The target is ribonuclease P/MRP protein subunit POP5 from Entomobryomorpha; the sequence may cover only one domain of it.

Target sequence: MVRLRHRYLVTEYSVTDGRDSEADNAAIRSSSVLEALTNSIRRLHGVHGVAVSKAGLLVKYINNSTQILFIRMRRSACSLVSSAIPFIRQVDGKSVTFRTIYTGATINHCNKFLVKYQRKILQEQYGSLKTDLQRQYFQRDLDKLKPYSVQLGST

Starting nanobody, numbered sequentially along the chain: EVQLVESGGGLVQPGGSLRLSCAASGRGFFLYAMGWFRQAPGKGRELVASITFLNGTTYYPDSVEGRFTISRDNAKRMVYLQMNSLRAEDTAVYYCAAGRVPGYGDDYDYWGQGTQVTVSS

The two are predicted to dock like this:
Amino acid sequence: MVRLRHRYLVTEYSVTDGRDSEADNAAIRSSSVLEALTNSIRRLHGVHGVAVSKAGLLVKYINNSTQILFIRMRRSACSLVSSAIPFIRQVDGKSVTFRTIYTGATINHCNKFLVKYQRKILQEQYGSLKTDLQRQYFQRDLDKLKPYSVQLGST
Amino acid sequence: EVQLVESGGGLVQPGGSLRLSCAASGRGFFLYAMGWFRQAPGKGRELVASITFLNGTTYYPDSVEGRFTISRDNAKRMVYLQMNSLRAEDTAVYYCAAGRVPGYGDDYDYWGQGTQVTVSS
Repeated sequence: MVRLRHRYLVTEYSVTDGRDSEADNAAIRSSSVLEALTNSIRRLHGVHGVAVSKAGLLVKYINNSTQILFIRMRRSACSLVSSAIPFIRQVDGKSVTFRTIYTGATINHCNKFLVKYQRKILQEQYGSLKTDLQRQYFQRDLDKLKPYSVQLGST
Repeated sequence: EVQLVESGGGLVQPGGSLRLSCAASGRGFFLYAMGWFRQAPGKGRELVASITFLNGTTYYPDSVEGRFTISRDNAKRMVYLQMNSLRAEDTAVYYCAAGRVPGYGDDYDYWGQGTQVTVSS
């Protein structure tokens, strides 16, 4: 059996239009992100680019609470897919942008990075606290922070 | 940067209830402390509820404790204020605010445009 090698992009999305105050402020779905990514690949690299990247391309492990998702592709398509990420502008009618914050060979490496990424942000916020009461509340909430992993199956 | 948009304000009778909503743009919503403030005519802004990042600790001043409840939905990037047993003195413009740390007033860097709540018979 041929061993298939993949890469995973840890990506973070930002909502760019704060006027999205309607009751239908729904979470972003993996299928909608995949569609938007495919359209971005088509715009940047044409139908040939879509064909080259299609095998093994999945949007995995979306966590809307942290606005983090993992995108899987074949290693050979990694630079092609990565180049299209910054050009996504809309998903599910919402104005959004995406940025890749880490590229890893395994889900475990991506989760380890994500824990470090979130802890670094929280440590910087801790340094901005002005009172001991704020520090006490912050530390209690920090102790509740767990690494986020997607519970959906692997592919 | 974060944009905040409030909704749900209106006219209610004393003793009534109202639920305010605040939608947030940007990234990393779950890492922001959120607060609701109000400003009556001729007065300064005062904190009426705050909630730390994640699903964090809530705080209420004595004037609203037991009547107002703040909550958040990180997956939808929403924060809410449930206001019960409303009184005439609750009449104000209500603002949603976001900051890096929980606090009072100047700890919040981002503010909404406000939504009017009027309690009148």

Structures and binding effects alike were computed, by modelling each interface and scoring it, and nothing was measured.

Trial 1: Phe30→Tyr

The starting design was the first current lead, and its Phe30, in CDR1, was replaced with tyrosine. The replacement is predicted to be helpful, and it was carried forward. Phe30 had packed against the target's Ser65 and Thr66. Tyr30 kept both contacts, reached Leu145 and added a hydrogen bond to Gln118. A likely reason is that tyrosine keeps the aromatic ring while its hydroxyl gives polar Gln118 a partner.

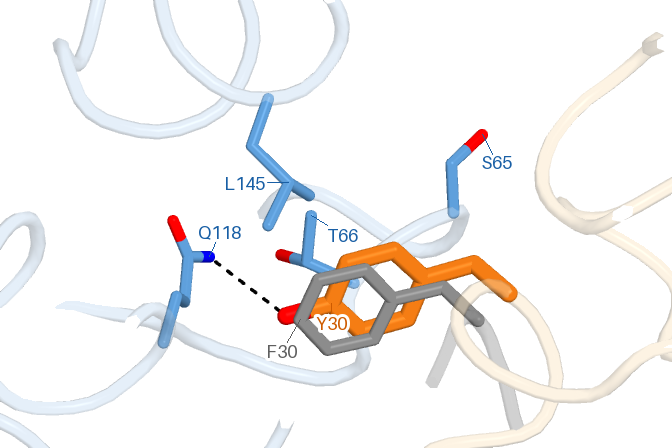
Phe30→Tyr beside target residues Ser65, Thr66, Gln118 and Leu145, with the old side chain in gray, the new one in orange and the target's residues in blue. Only one of the repeated predictions is pictured each time, with dashes for its possible hydrogen bonds; some don't hold up in repeat predictions, and the text doesn't count them.

Trial 2: Tyr30→His, Leu54→Val, Pro102→Phe

This trial combined replacements in CDR1, CDR2 and CDR3. Computed binding went down sharply, and the current lead stayed in place. In the lead, Tyr30 held Ser65, Thr66, Leu145 and Gln118 of the target, Leu54 packed against Lys144 and Tyr148, and Pro102 had no steady contact. The variant had no reliable predicted placement, so its new contacts cannot be read. Smaller side chains at 30 and 54 may have filled the site less well, but the three effects cannot be separated.

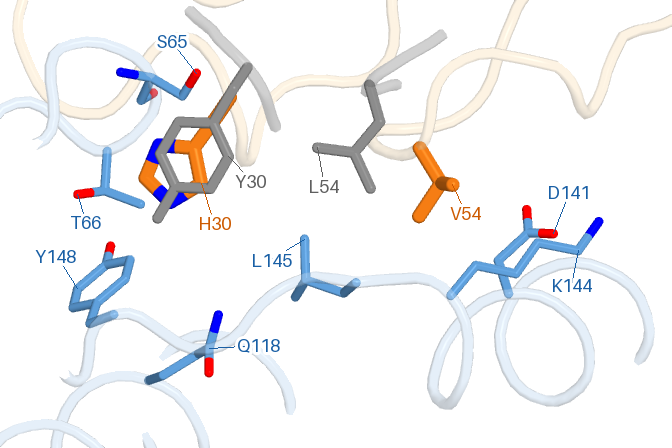
Tyr30→His and Leu54→Val near target residues Ser65, Gln118, Lys144, Leu145 and Tyr148.

Trial 3: Arg27→Tyr, Tyr30→Lys, Val101→Leu

Two CDR1 positions and one in CDR3 were altered together. The modelled interaction became much weaker, and the lead was kept. Arg27 had formed a salt bridge with the target's Glu12, despite sitting near the like-charged Arg99; Tyr30 had its contacts around Gln118, and Val101 packed against Tyr126. No dependable pose was predicted for the variant. Tyrosine at 27 cannot replace the lost positive charge, which may be part of the explanation, though the blame cannot be divided.

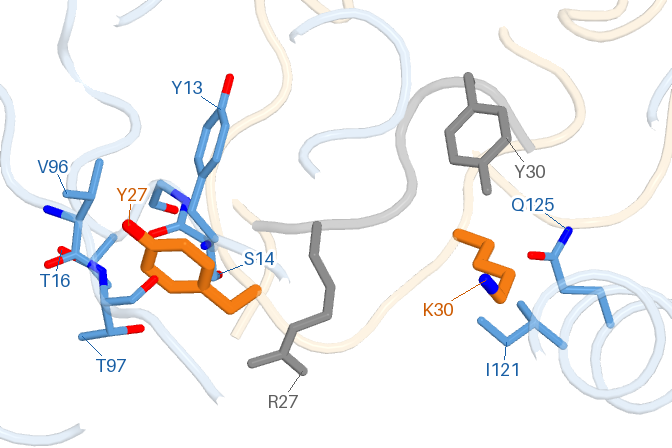
Arg27→Tyr and Tyr30→Lys, laid onto the earlier design's pose, near target residues Ser14, Val15, Ile121 and Gln125.

Trial 4: Gly28→Val

Here a single CDR1 glycine was replaced with valine. The change is predicted to be strongly harmful, so Gly28 remained in the lead. The glycine's backbone had made a hydrogen bond to the target's Gln67, and with valine the model no longer settled on a trustworthy placement. Valine adds bulk but no polar group, and that bulk may have disturbed the backbone contact.

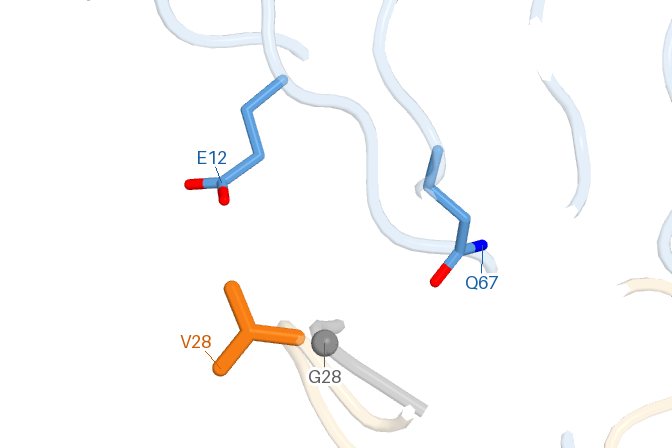
Gly28→Val beside target residues Glu12 and Gln67.

Trial 5: Tyr30→Phe, Leu31→Gln, Val101→Pro

This trial returned position 30 to its original phenylalanine and added replacements at a neighbouring CDR1 position and in CDR3. Computed binding dropped by a wide margin, and the lead did not change. Leu31 had packed against the target's Ile121 and Leu145, with its backbone hydrogen-bonded to Gln125, while Val101 touched Tyr126. The variant's placement was too uncertain to interpret. Putting polar glutamine where leucine met two greasy residues is a plausible cost, but the trial does not isolate it.

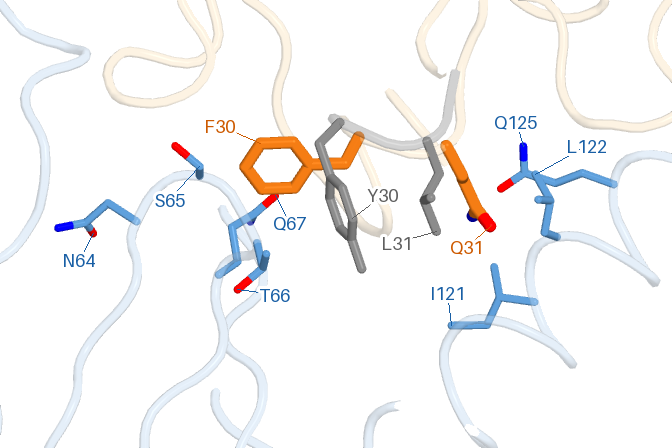
Tyr30→Phe and Leu31→Gln, laid onto the earlier design's pose, near target residues Ser65, Thr66, Ile121 and Gln125.

Trial 6: Gly28→Arg, Thr52→Arg, Val101→Pro

One replacement fell in each CDR. Together they are predicted to be helpful, and all three joined the current lead. Arg28 kept the backbone hydrogen bond to the target's Gln67 and added a salt bridge with Glu12, a hydrogen bond to Tyr117 and packing on Ile121. Thr52 had only grazed Lys144, whereas Arg52 formed a salt bridge with Asp141, though close to the like-charged Lys144. At 101, contact moved from Tyr126 to Gln125. The two new charge pairs probably helped, but no single replacement can be credited.

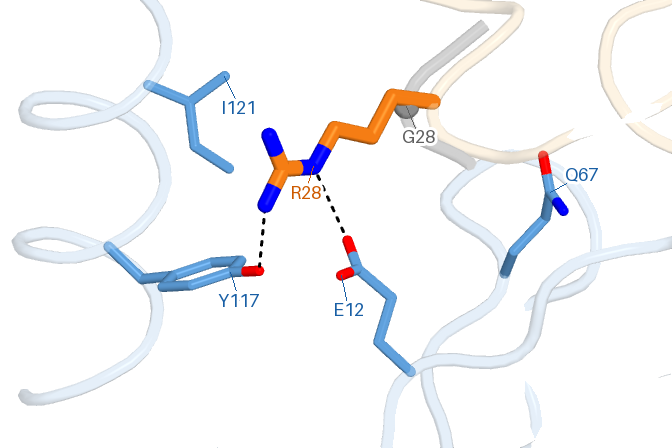
Gly28→Arg beside target residues Glu12, Gln67, Tyr117 and Ile121.

Trial 7: Phe53→His

A CDR2 phenylalanine was replaced with histidine. The replacement is predicted to be harmless, leaving binding about level, and the lead kept Phe53. That residue had packed against the target's Asp141 and Leu145. His53 stayed on Asp141 and gained a hydrogen bond to it, but lost Leu145. The new polar contact may simply have offset the lost greasy one.

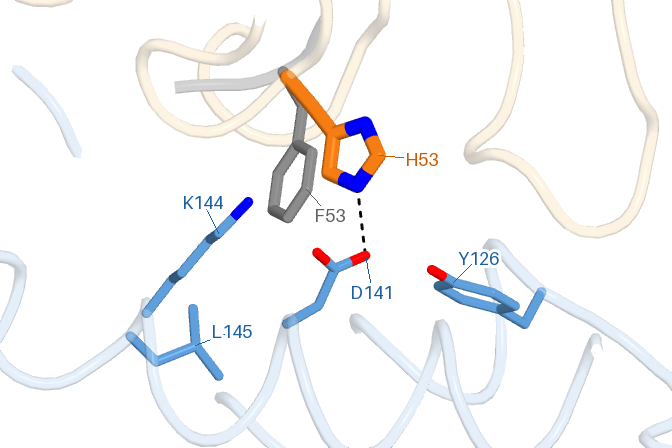
Phe53→His beside target residues Asp141, Lys144 and Leu145.

Trial 8: Arg28→Pro, Asn55→Asp, Pro102→Lys

Again each CDR received one replacement. The modelled interaction became far weaker, and none of the three was kept. Arg28 had linked to the target's Glu12, Gln67, Tyr117 and Ile121; Asn55 had made only slight contact with Tyr148, and Pro102 had packed against Tyr126. The variant lacked a credible predicted pose. Proline at 28 removes the positive charge facing Glu12 and has no backbone NH to offer, which may have mattered, but the other two changes cloud the reading.

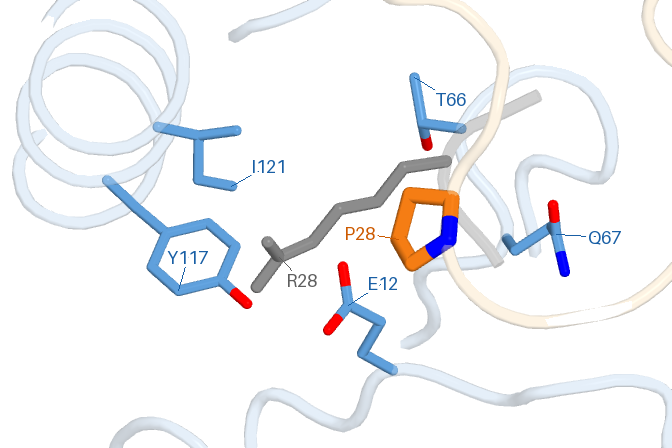
Arg28→Pro, laid onto the earlier design's pose, near target residues Glu12, Gln67, Tyr117 and Ile121.

Trial 9: Arg27→His, Arg28→His

Both neighbouring CDR1 arginines became histidines. This pair is predicted to be strongly harmful, and the arginines stayed. Each had formed a salt bridge with the target's Glu12; Arg27 also packed on Ser14, and Arg28 also held Gln67, Tyr117 and Ile121. With both gone, the model found no convincing placement. Histidine is shorter and usually carries less positive charge, so weaker pairing with Glu12 is a reasonable inference. The trial cannot say which position mattered more.

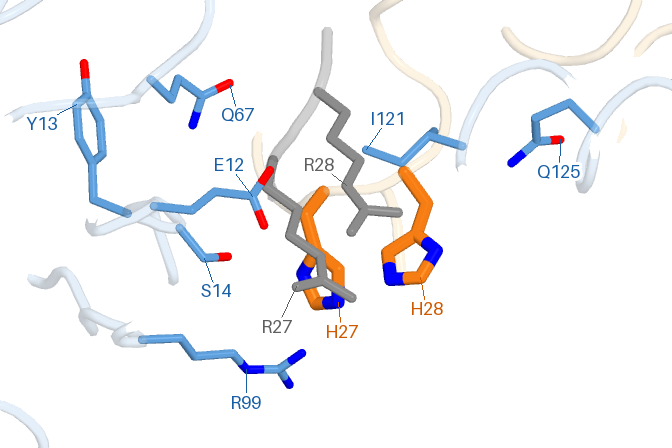
Arg27→His and Arg28→His, laid onto the earlier design's pose, near target residues Glu12, Ser14, Gln67 and Arg99.

Trial 10: Phe53→His, Asn55→Asp

Two CDR2 positions were replaced together. Computed binding went up, and both replacements entered the current lead. His53 exchanged packing on the target's Asp141 and Leu145 for a hydrogen bond to Asp141. Asn55 had scarcely met Tyr148, while Asp55 packed against Lys144 and formed a salt bridge with it, despite lying near the like-charged Asp141. Since Phe53→His alone had been neutral on this same lead, the gain probably depended on Asp55, acting by itself or together with His53.

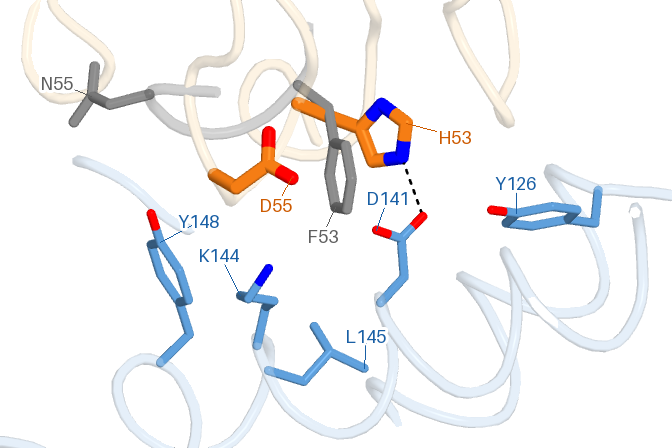
Phe53→His and Asn55→Asp beside target residues Asp141, Lys144, Leu145 and Tyr148.

Trial 11: Tyr30→Ile, Leu54→Glu

This trial paired a CDR1 replacement with one in CDR2. The modelled interaction weakened severely, and the lead stood. Tyr30 had packed against the target's Ser65, Thr66 and Tyr148 and hydrogen-bonded to Gln118; Leu54 had packed against Asp141, Lys144, Leu145 and Tyr148. No firm pose emerged for the variant. Isoleucine cannot make the tyrosine's hydrogen bond, and glutamate brings a negative charge near Asp141. Either could have contributed.

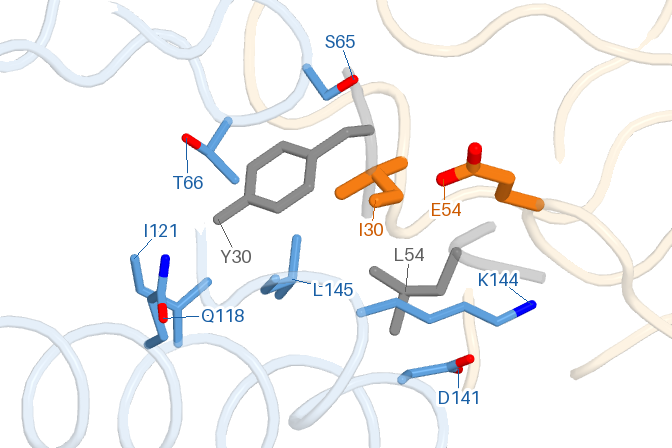
Tyr30→Ile and Leu54→Glu near target residues Ser65, Gln118, Asp141, Lys144 and Leu145.

Trial 12: Gly26→Gln, Leu54→Tyr

A glycine at the start of CDR1 and a leucine in CDR2 were replaced. Together they are predicted to be strongly harmful, and the lead was retained. Gly26 had made backbone hydrogen bonds with the target's Val15 and Gln67; Gln26 held no lasting contact, and nearby Ser25 and Arg77 also came away from Val15. Tyr54 kept Asp141 and Tyr148 but lost Lys144 and Leu145. The larger side chain at 26 may have pushed the backbone out of reach, although Tyr54 could share the cost.

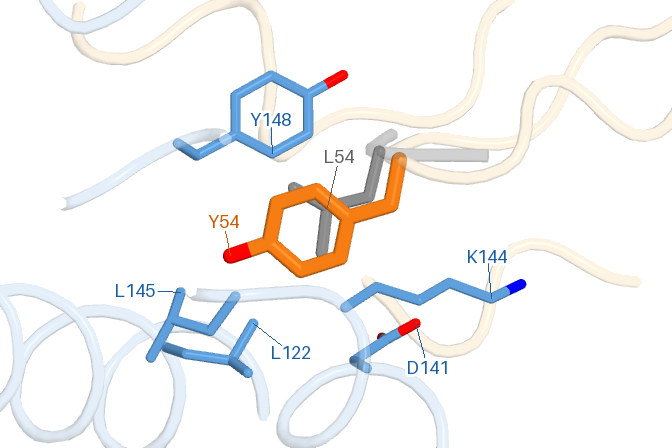
Leu54→Tyr beside target residues Asp141, Lys144, Leu145 and Tyr148.

Trial 13: Arg28→Tyr, Arg100→Lys, Pro102→Gly

One CDR1 and two CDR3 positions changed. Computed binding fell heavily, and the lead was unchanged. Tyr28 hydrogen-bonded to the target's Glu12, Arg99 and Tyr117 and still packed on Ile121, but the salt bridge with Glu12 and the backbone hydrogen bond to Gln67 were gone. Lys100 and Gly102 met their neighbours only lightly, where Arg100 had packed on Gln125 and Pro102 on Tyr126 and Tyr137. Lost charge pairing and thinner CDR3 packing may both have counted.

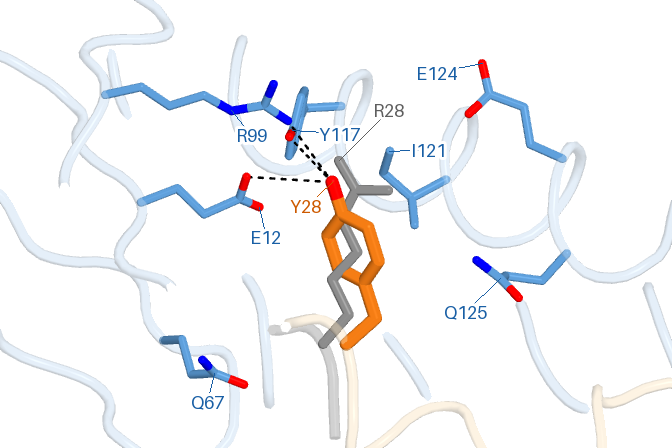
Arg28→Tyr beside target residues Glu12, Gln67, Arg99, Tyr117 and Ile121.

Trial 14: Gly26→Asp, Tyr30→Trp, Arg52→Thr

Two CDR1 replacements came with the return of position 52 to its original threonine. The set is predicted to be strongly harmful, and the lead held. Asp26 kept only a faint touch on the target's Gln67. Trp30 packed on Thr66, Ile121 and Leu145 but lost the hydrogen bond to Gln118, and Thr52 met Tyr137 in place of the salt bridge with Asp141. Arg27 also lost its salt bridge with Glu12. Because the whole binder shifted, these losses cannot be assigned to individual replacements.

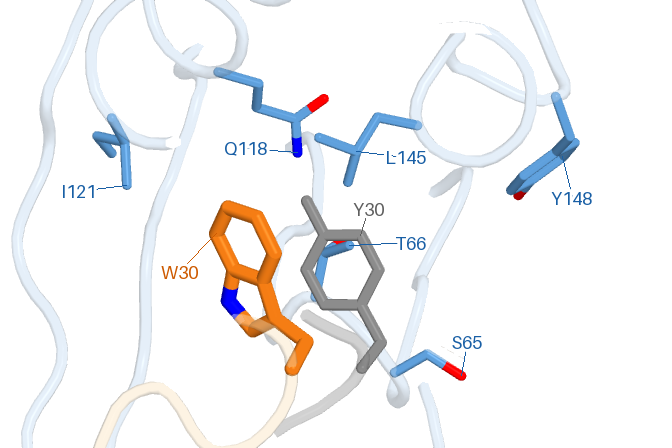
Tyr30→Trp beside target residues Thr66, Gln118, Ile121 and Leu145.

Trial 15: Arg28→His

Only position 28, in CDR1, was replaced. The modelled interaction got weaker, by a clear but not extreme margin, and Arg28 was kept. His28 still packed on the target's Glu12 and Ile121 and hydrogen-bonded to Glu12. It lost the salt bridge with Glu12, the hydrogen bond to Tyr117 and the backbone hydrogen bond to Gln67. The shorter, less reliably charged side chain probably explains much of this.

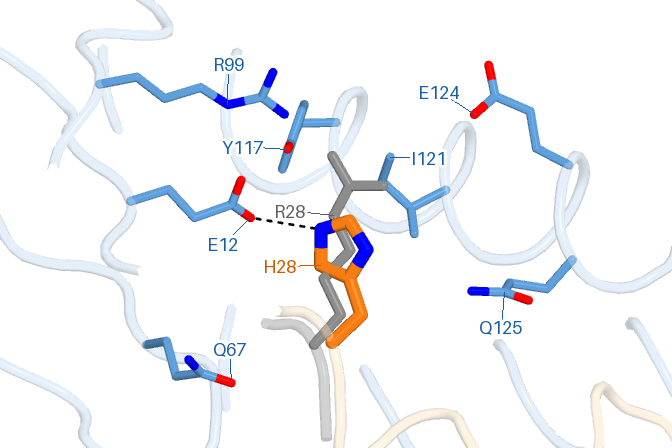
Arg28→His beside target residues Glu12, Gln67, Tyr117 and Ile121.

Trial 16: Tyr30→Glu, Arg100→His

A CDR1 tyrosine and a CDR3 arginine were replaced. Computed binding went down steeply, and neither replacement was adopted. Tyr30 had packed on the target's Ser65, Thr66 and Tyr148 and hydrogen-bonded to Gln118, while Arg100 had packed on Gln125. The variant had no settled predicted pose. Glutamate lacks the aromatic ring that made those packing contacts, a probable cost, though the change at 100 was not tested separately.

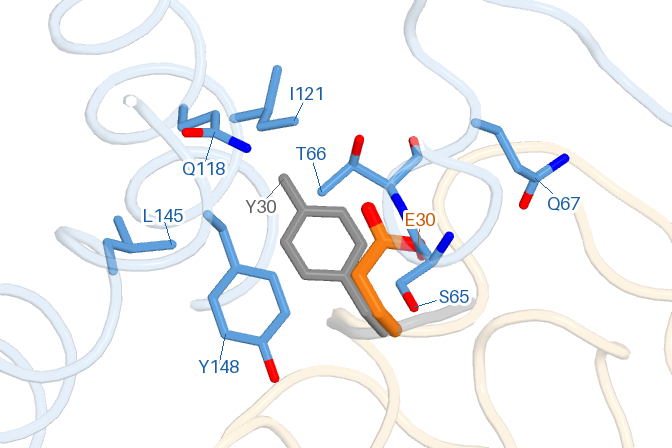
Tyr30→Glu, laid onto the earlier design's pose, near target residues Ser65, Thr66, Gln118 and Tyr148.

What this target wants from a binder

The best design was the lead from trial 10, carrying Arg28, Tyr30, Arg52, His53, Asp55 and Pro101. Its computed binding was far above that of the starting design.

Final sequence: EVQLVESGGGLVQPGGSLRLSCAASGRRFYLYAMGWFRQAPGKGRELVASIRHLDGTTYYPDSVEGRFTISRDNAKRMVYLQMNSLRAEDTAVYYCAAGRPPGYGDDYDYWGQGTQVTVSS

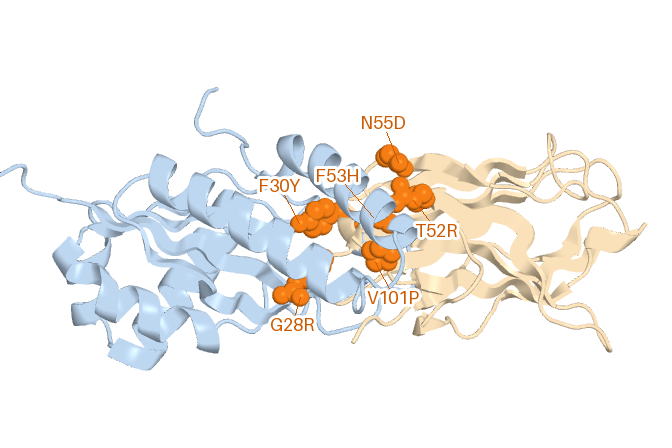
The whole final complex, with the target in pale blue, the binder in pale orange and the side chains that differ from the start as orange spheres.

The predictions favor a binder that matches the target's charges and keeps a snug CDR1. Position 30 is best served by tyrosine, which packs near Ser65 and Thr66 and hydrogen-bonds to Gln118. Its advantage over phenylalanine was seen in isolation; histidine, lysine, isoleucine, tryptophan and glutamate failed only in combinations.

At 28, arginine suits Glu12, Tyr117 and Ile121. Histidine alone was worse there, and valine alone was strongly harmful in place of the original glycine. Arg27 also pairs with Glu12, and its replacements failed, though always alongside others. Gly26 is best left small, since its backbone meets Val15 and Gln67; this too rests on combined trials.

In CDR2, the predictions favor opposite charges: Arg52 for Asp141 and Asp55 for Lys144. These two target residues lie close enough together that each binder charge also sits near a like one, so placement matters. Position 53 tolerates phenylalanine or histidine. Leu54 packs among Asp141, Lys144, Leu145 and Tyr148, and valine, glutamate and tyrosine there all appeared in losing sets.

In CDR3, the evidence is thinner. Pro101 was part of one losing and one winning set, so it seems acceptable in the right company. Keeping Arg100 and Pro102, which pack near Gln125, Tyr126 and Tyr137, is the cautious choice. Above all, the predictions advise against giving up the positive charge facing Glu12 or adding bulk where the CDR1 backbone meets the target.